Client: What is the target, and where does the binder sit?

Consultant: It is a Flavobacteriaceae protein containing a domain like the C-terminal one of the replication initiator DnaA. The site is mostly helical, with nonpolar side chains bordered by charged ones. Nothing here is measured in a lab: both structures and outcomes come from computation.

Client: This is the target sequence: MKKLIITTISELLGFDGNEIFLKSRKQKYVFARQMSFYYLRNELFWTQIKIGELFDVDHATVIFGIKSFKTRLEIYNEDKIIYLKFKAVLKHGKIDEKELLSAFIIKNKRYLSENLKNYLTAAL

The starting minibinder, our initial parent sequence, is: SEEEKIVSFIRGLNVFIASPGIPKHIKEILIAAAREAIEKGPLSPENRRQLEERLRELEEALRQ

This is the structural model for those sequences.
Amino acid sequence: MKKLIITTISELLGFDGNEIFLKSRKQKYVFARQMSFYYLRNELFWTQIKIGELFDVDHATVIFGIKSFKTRLEIYNEDKIIYLKFKAVLKHGKIDEKELLSAFIIKNKRYLSENLKNYLTAAL
Amino acid sequence: SEEEKIVSFIRGLNVFIASPGIPKHIKEILIAAAREAIEKGPLSPENRRQLEERLRELEEALRQ
């Protein structure tokens, strides 16, 4: 499980996935760590104690992290898309890049033209 | 807010820029849109600085 999470984080977020098992307070590592807590709890039904053992943190830290990440998913489209990709890789071993990119373009259409949406979707 | 939407858009790009499954020319188009959003957006000085740093990181990642 630990190796799979590290590999998925590295591929998906473009930094060394081992960093999420360190005590760093950098926001990108905090985000990825809490995303992993949320996945393990809500998709694999791990206990908060078991998750804490994997990351070498108190289960109280896990409880706080799960609540914080759930709030991020409710507010930020970016974070929701990242989580869907993370879940897809862990669950199915691959990402539907065309579907995720299309959803992102639609959500951010004020910064991206409709012609760009059609082009990017077709090119994948 | 408009500022939050710009932040969300720029942060969302990392997932696609980091993906080997997306062609480089598509990544270049996404980065160009991000640059325009940062330049024209109603951003606080702190967020503008942070987003400009993020954009430079994305541009470096694309060149590798």

Binder Gly41, in a loop, has no steady target contact. How does Gly41His affect the favourability of binding?

Consultant: It is predicted to be about unchanged, so the parent sequence stays. The model cannot place this variant reliably, leaving its contacts unknown.

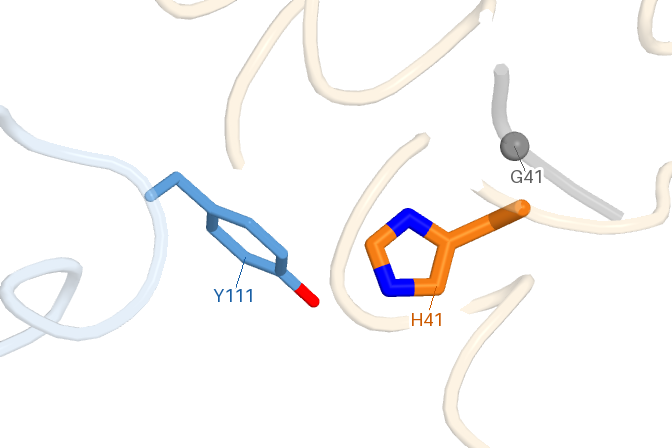
Gly41His near target Tyr111, with the old side chain gray, the new one orange and target residues blue. Only one of the repeated predictions is pictured each time, with dashes for its possible hydrogen bonds; only those that persist from model to model count as bonds in the text.

Client: Binder Arg11, in the first helix, rests against target Glu78. Should Arg11Tyr bind worse than the parent sequence?

Consultant: No, predicted binding is about the same, and we keep arginine. The placement is too uncertain to say what tyrosine touches.

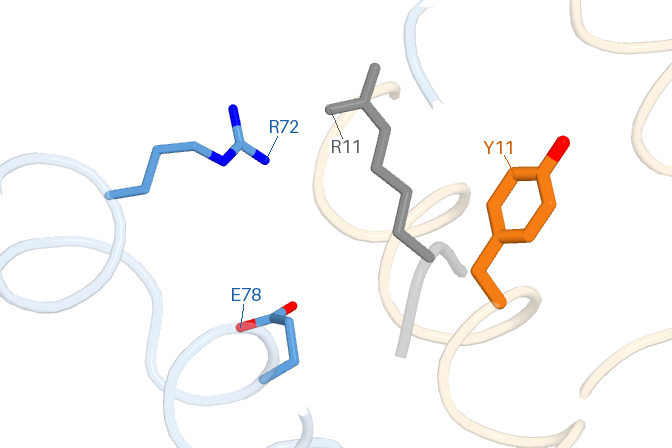
Arg11Tyr with target Arg72 and Glu78.

Client: In that helix, binder Phe16 packs against target Leu100, Leu101 and Phe104. Does Phe16Val disrupt association?

Consultant: Yes, predicted association is weaker, with no dependable pose. Valine is probably too small to cover this nonpolar patch.

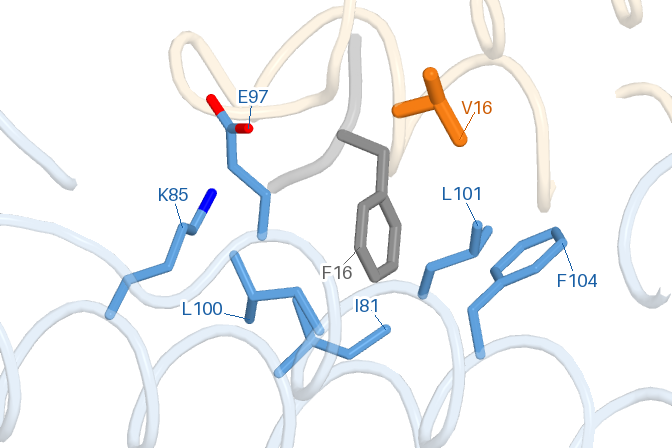
Phe16Val with target residues including Leu100, Leu101 and Phe104.

Client: Binder Ala37, in the second helix, touches target Tyr111. Does Ala37Gly compromise recognition?

Consultant: No, predicted recognition improves, and this becomes the parent sequence. Glycine makes no steady contact, but binder Val15, Ile29 and Leu30 gain packing against target Glu78, Leu120 and Leu101, respectively. Binder Glu2 loses its hydrogen bond to Tyr111, His25 its packing with Tyr119, and Ile26 its packing with Leu120. Removing the methyl group may let the helices settle differently.

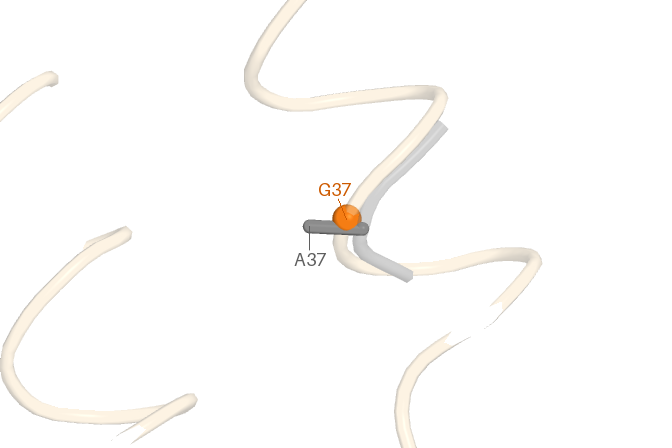
Ala37Gly, with the old binder laid onto the new pose and no target residue close enough to draw.

Client: Binder Ile26, in the second helix, now lies against target Ala123 and Leu124. Is Ile26Val likely to hurt the interaction?

Consultant: No, the predicted interaction stays about the same, so isoleucine remains. Valine only grazes target Leu101 and Ala123, suggesting that close packing here is dispensable.

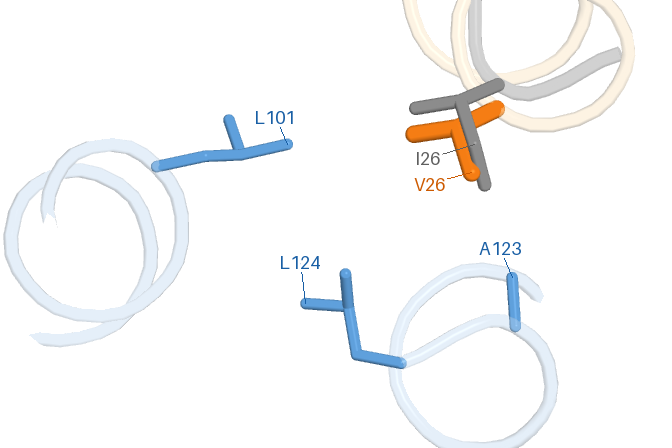
Ile26Val with target Leu101, Ala123 and Leu124.

Client: Binder Val15, in the first helix, contacts target Glu78 and Ile81. Claim: Val15Gln binds better than the parent sequence. Agree or disagree?

Consultant: Disagree; predicted binding is far worse, and no trustworthy pose emerges. A longer, polar side chain probably sits poorly against Ile81.

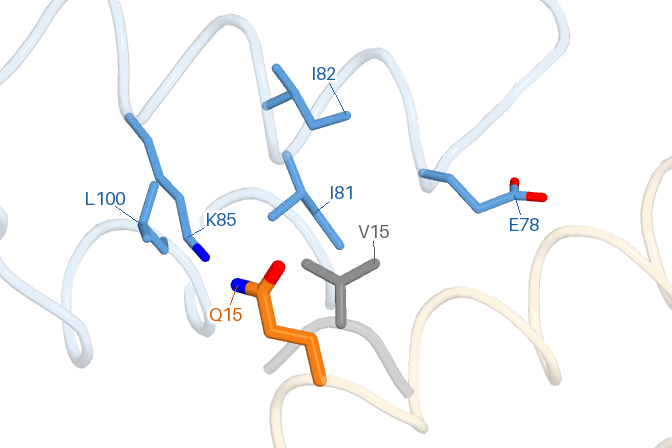
Val15Gln with target residues including Glu78 and Ile81.

Client: Binder Phe16 now touches target Ile81 as well as Leu100, Leu101 and Phe104. How does Phe16Ile affect the favourability of binding?

Consultant: It drops sharply in the prediction, and the binder's position is uncertain. Isoleucine is hydrophobic too, so the ring's size and flat shape probably matter.

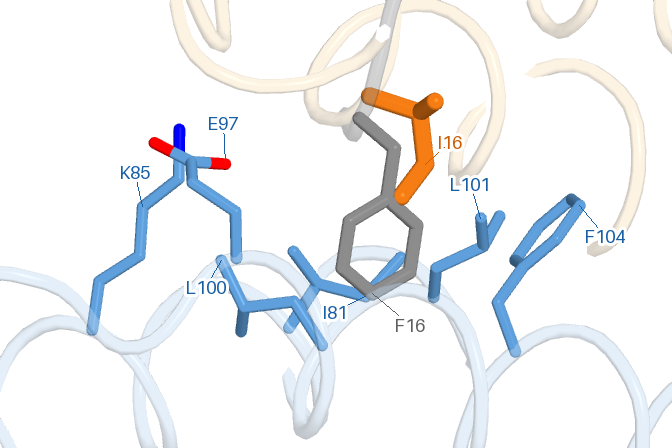
Phe16Ile with target residues including Ile81, Leu100, Leu101 and Phe104.

Client: Binder Leu30, in the second helix, meets target Leu101. Should Leu30Glu bind worse than the parent sequence?

Consultant: Yes, far worse by prediction, without a reliable pose. Glutamate probably loses leucine's fit, and burying a charge is generally costly.

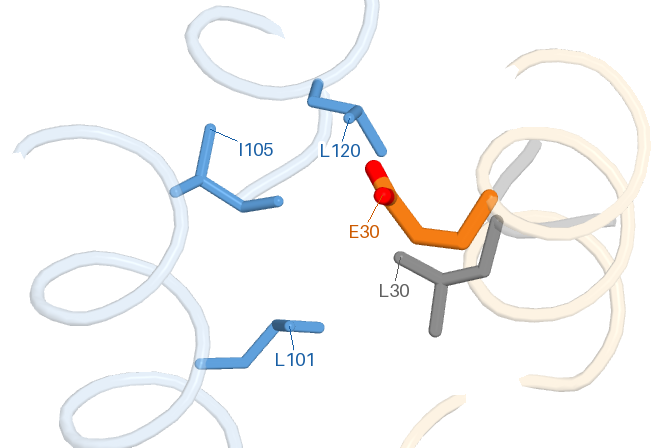
Leu30Glu laid onto the earlier design's pose, with target Leu101, Ile105 and Leu120.

Client: Back at binder Phe16, against target Ile81, Leu100, Leu101 and Phe104, does Phe16Arg disrupt association?

Consultant: Yes, severely in the model, which finds no convincing placement. Arginine is large, but its flexible chain and charged tip seem poor substitutes for a nonpolar ring.

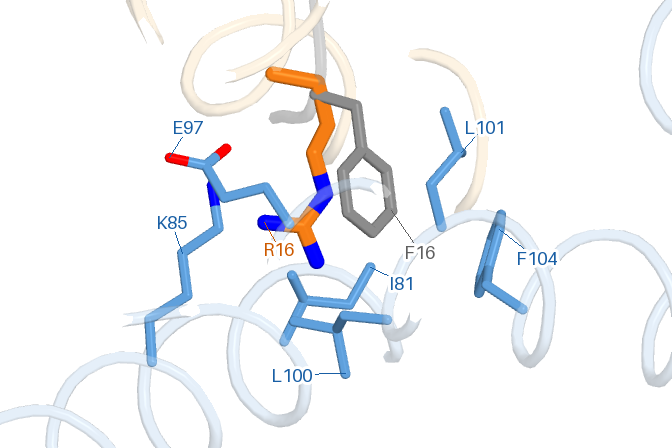
Phe16Arg laid onto the earlier design's pose, with target residues including Ile81, Leu100, Leu101 and Phe104.

Client: Binder Ala32, in the second helix, just brushes target Leu116. Does Ala32Leu compromise recognition?

Consultant: No, computed recognition improves, and the substitution joins Ala37Gly in the parent sequence. Leucine still only brushes Leu116, while binder Ser8 gains a hydrogen bond to the backbone of target Ile75. The benefit may therefore be indirect.

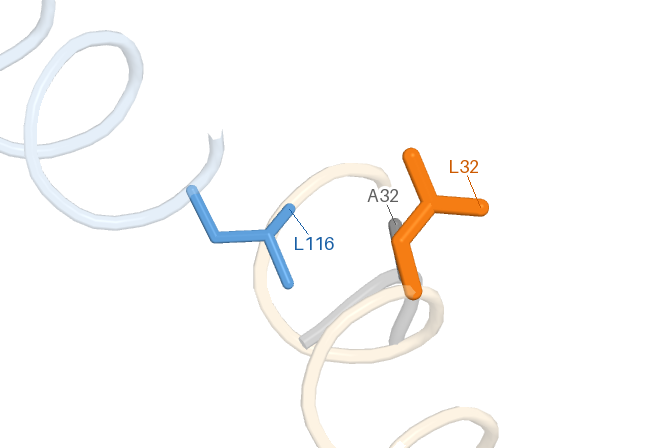
Ala32Leu with target Leu116.

Client: In this parent sequence, binder Phe16 keeps its contacts with target Ile81, Leu100, Leu101 and Phe104. Is Phe16Ile likely to hurt here?

Consultant: Yes, the predicted loss is again large and the pose unresolved. The need for the ring seems to persist.

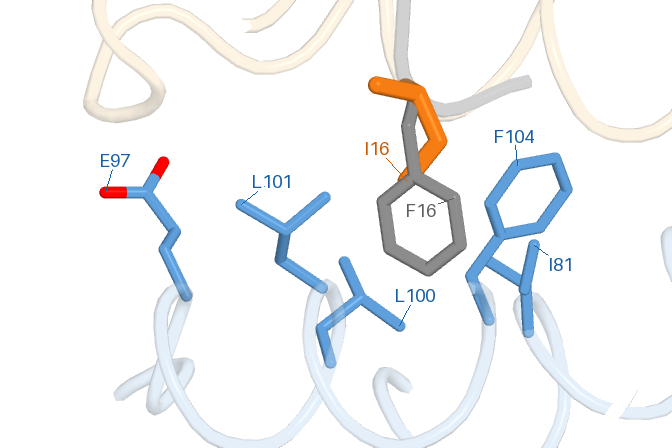
Phe16Ile with target Ile81, Glu97, Leu100, Leu101 and Phe104.

Client: Binder Arg11 still leans on target Glu78. Claim: Arg11Ala binds better than the parent sequence. Agree or disagree?

Consultant: Disagree; it is expected to bind worse. Alanine still touches Glu78, and binder Glu36 gains packing and a backbone hydrogen bond with target Ser113. However, binder Ser8 loses its bond to Ile75, and binder Ile22 leaves target Leu101. Since tyrosine made little difference earlier, bulk may matter more than charge here, though that was a different parent sequence.

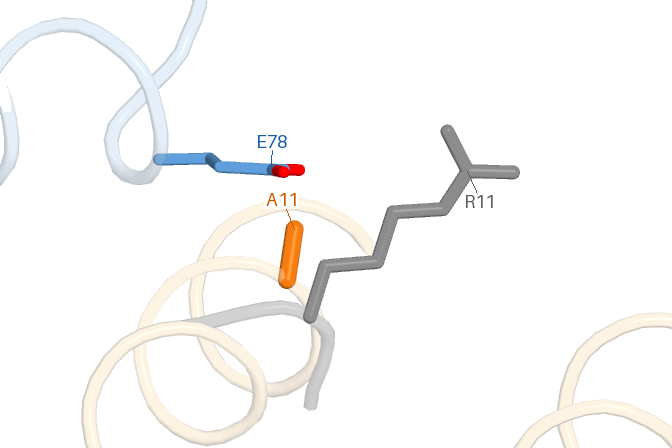
Arg11Ala with target Glu78.

Client: Binder Leu30 now sits against target Leu101 and Leu120. How does Leu30Met affect the favourability of binding?

Consultant: It falls steeply in the prediction, leaving no credible pose. Nonpolar methionine fares poorly just as glutamate did, so leucine's branched shape probably matters.

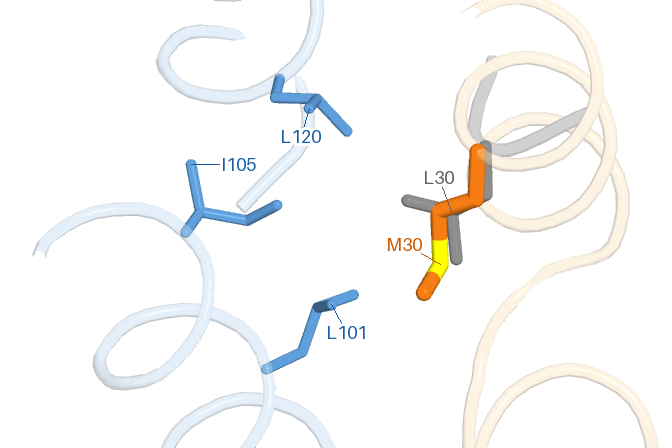
Leu30Met laid onto the earlier design's pose, with target Leu101, Ile105 and Leu120.

Client: Binder Ser19, in the loop after the first helix, hydrogen-bonds to target Glu97. Should Ser19Thr bind worse than the parent sequence?

Consultant: Yes, predicted binding is much worse, and the pose is uncertain. Threonine keeps a hydroxyl, but its extra methyl may crowd the site or strain the loop.

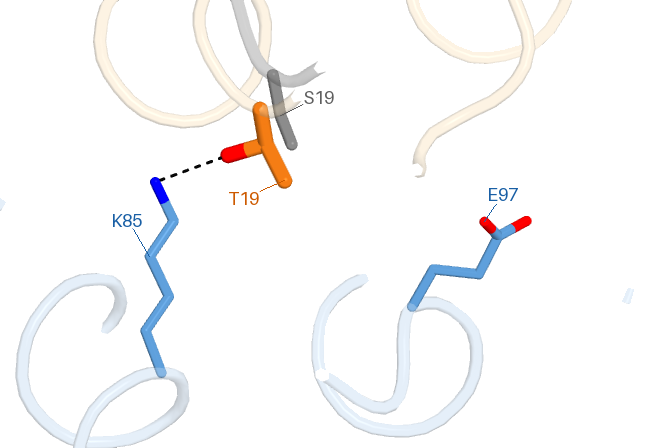
Ser19Thr with target Lys85 and Glu97.

Client: Binder Ile26 still rests on target Ala123 and Leu124. Does Ile26Arg disrupt association?

Consultant: Yes, predicted association is greatly weakened, although arginine keeps those contacts and adds a hydrogen bond to the Ala123 backbone. Given that valine was tolerated, a long, charged side chain probably suits these nonpolar surroundings poorly.

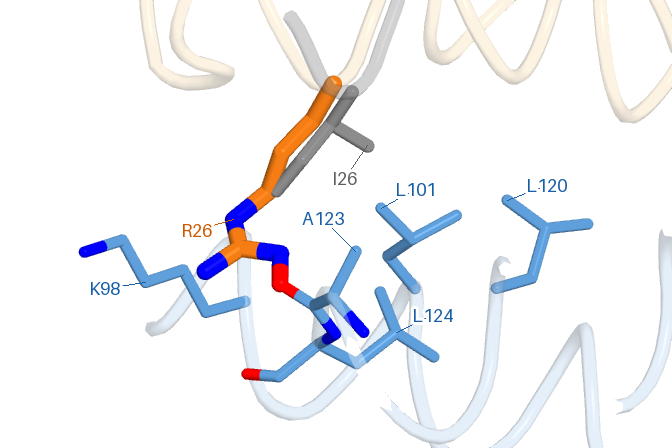
Ile26Arg with target residues including Ala123 and Leu124.

Client: Binder Asn14, in the first helix, makes no lasting target contact. Does Asn14Phe compromise recognition?

Consultant: No, predicted recognition improves greatly, and this becomes the parent sequence. Phenylalanine makes no lasting contact either, and binder Pro23 loses its packing with target Lys98. The contacts do not explain the gain; a steadier binder fold is one possibility.

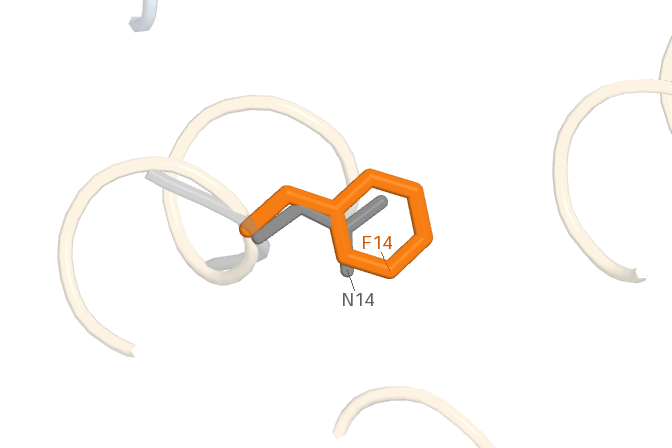
Asn14Phe, with no target residue close enough to draw.

Client: Binder Ser19 now hydrogen-bonds to both target Lys85 and Glu97. Is Ser19Tyr likely to hurt the interaction?

Consultant: Yes, the predicted harm is large. Tyrosine packs against both and keeps a hydrogen bond to Lys85, but the bond to Glu97 goes, and binder Val15 loses target Ile81. As with threonine, there may be too little room for more than serine.

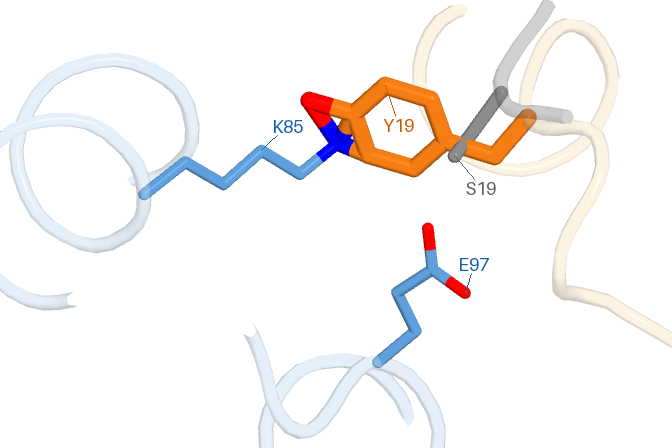
Ser19Tyr with target Lys85 and Glu97.

Client: Which design comes out best overall?

Consultant: The one carrying Asn14Phe, Ala32Leu and Ala37Gly. Its predicted binding is far better than the start's, and its interface is modelled with confidence. Its sequence is: SEEEKIVSFIRGLFVFIASPGIPKHIKEILILAAREGIEKGPLSPENRRQLEERLRELEEALRQ

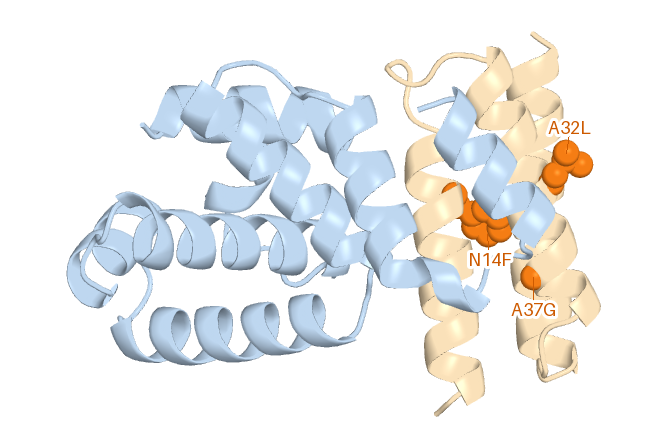
The final complex, target pale blue and binder pale orange, with side chains that differ from the start as orange spheres.

Client: So what does this target want from a binder?

Consultant: The predictions favor a closely fitted nonpolar core: binder Phe16's ring against target Ile81, Leu100, Leu101 and Phe104, branched Leu30 against Leu101 and Leu120, and compact Val15 against Glu78 and Ile81. Binder Ile6, Phe9, Leu13 and Ile29 extend that packing across target Phe104, Tyr111, Tyr119 and Leu120, though no variant tests them.

At the edge, they favor a small serine at binder position 19, bonding to target Lys85 and Glu97, a sizeable side chain at 11, and isoleucine or valine at 26. They also favor phenylalanine at 14, leucine at 32 and glycine at 37, which hardly touch the target, so positions outside the direct contacts deserve attention.

They argue against charge at binder positions 16, 26 and 30, glutamine at 15, extra bulk at 19, and even conservative-looking nonpolar substitutions at 16 and 30.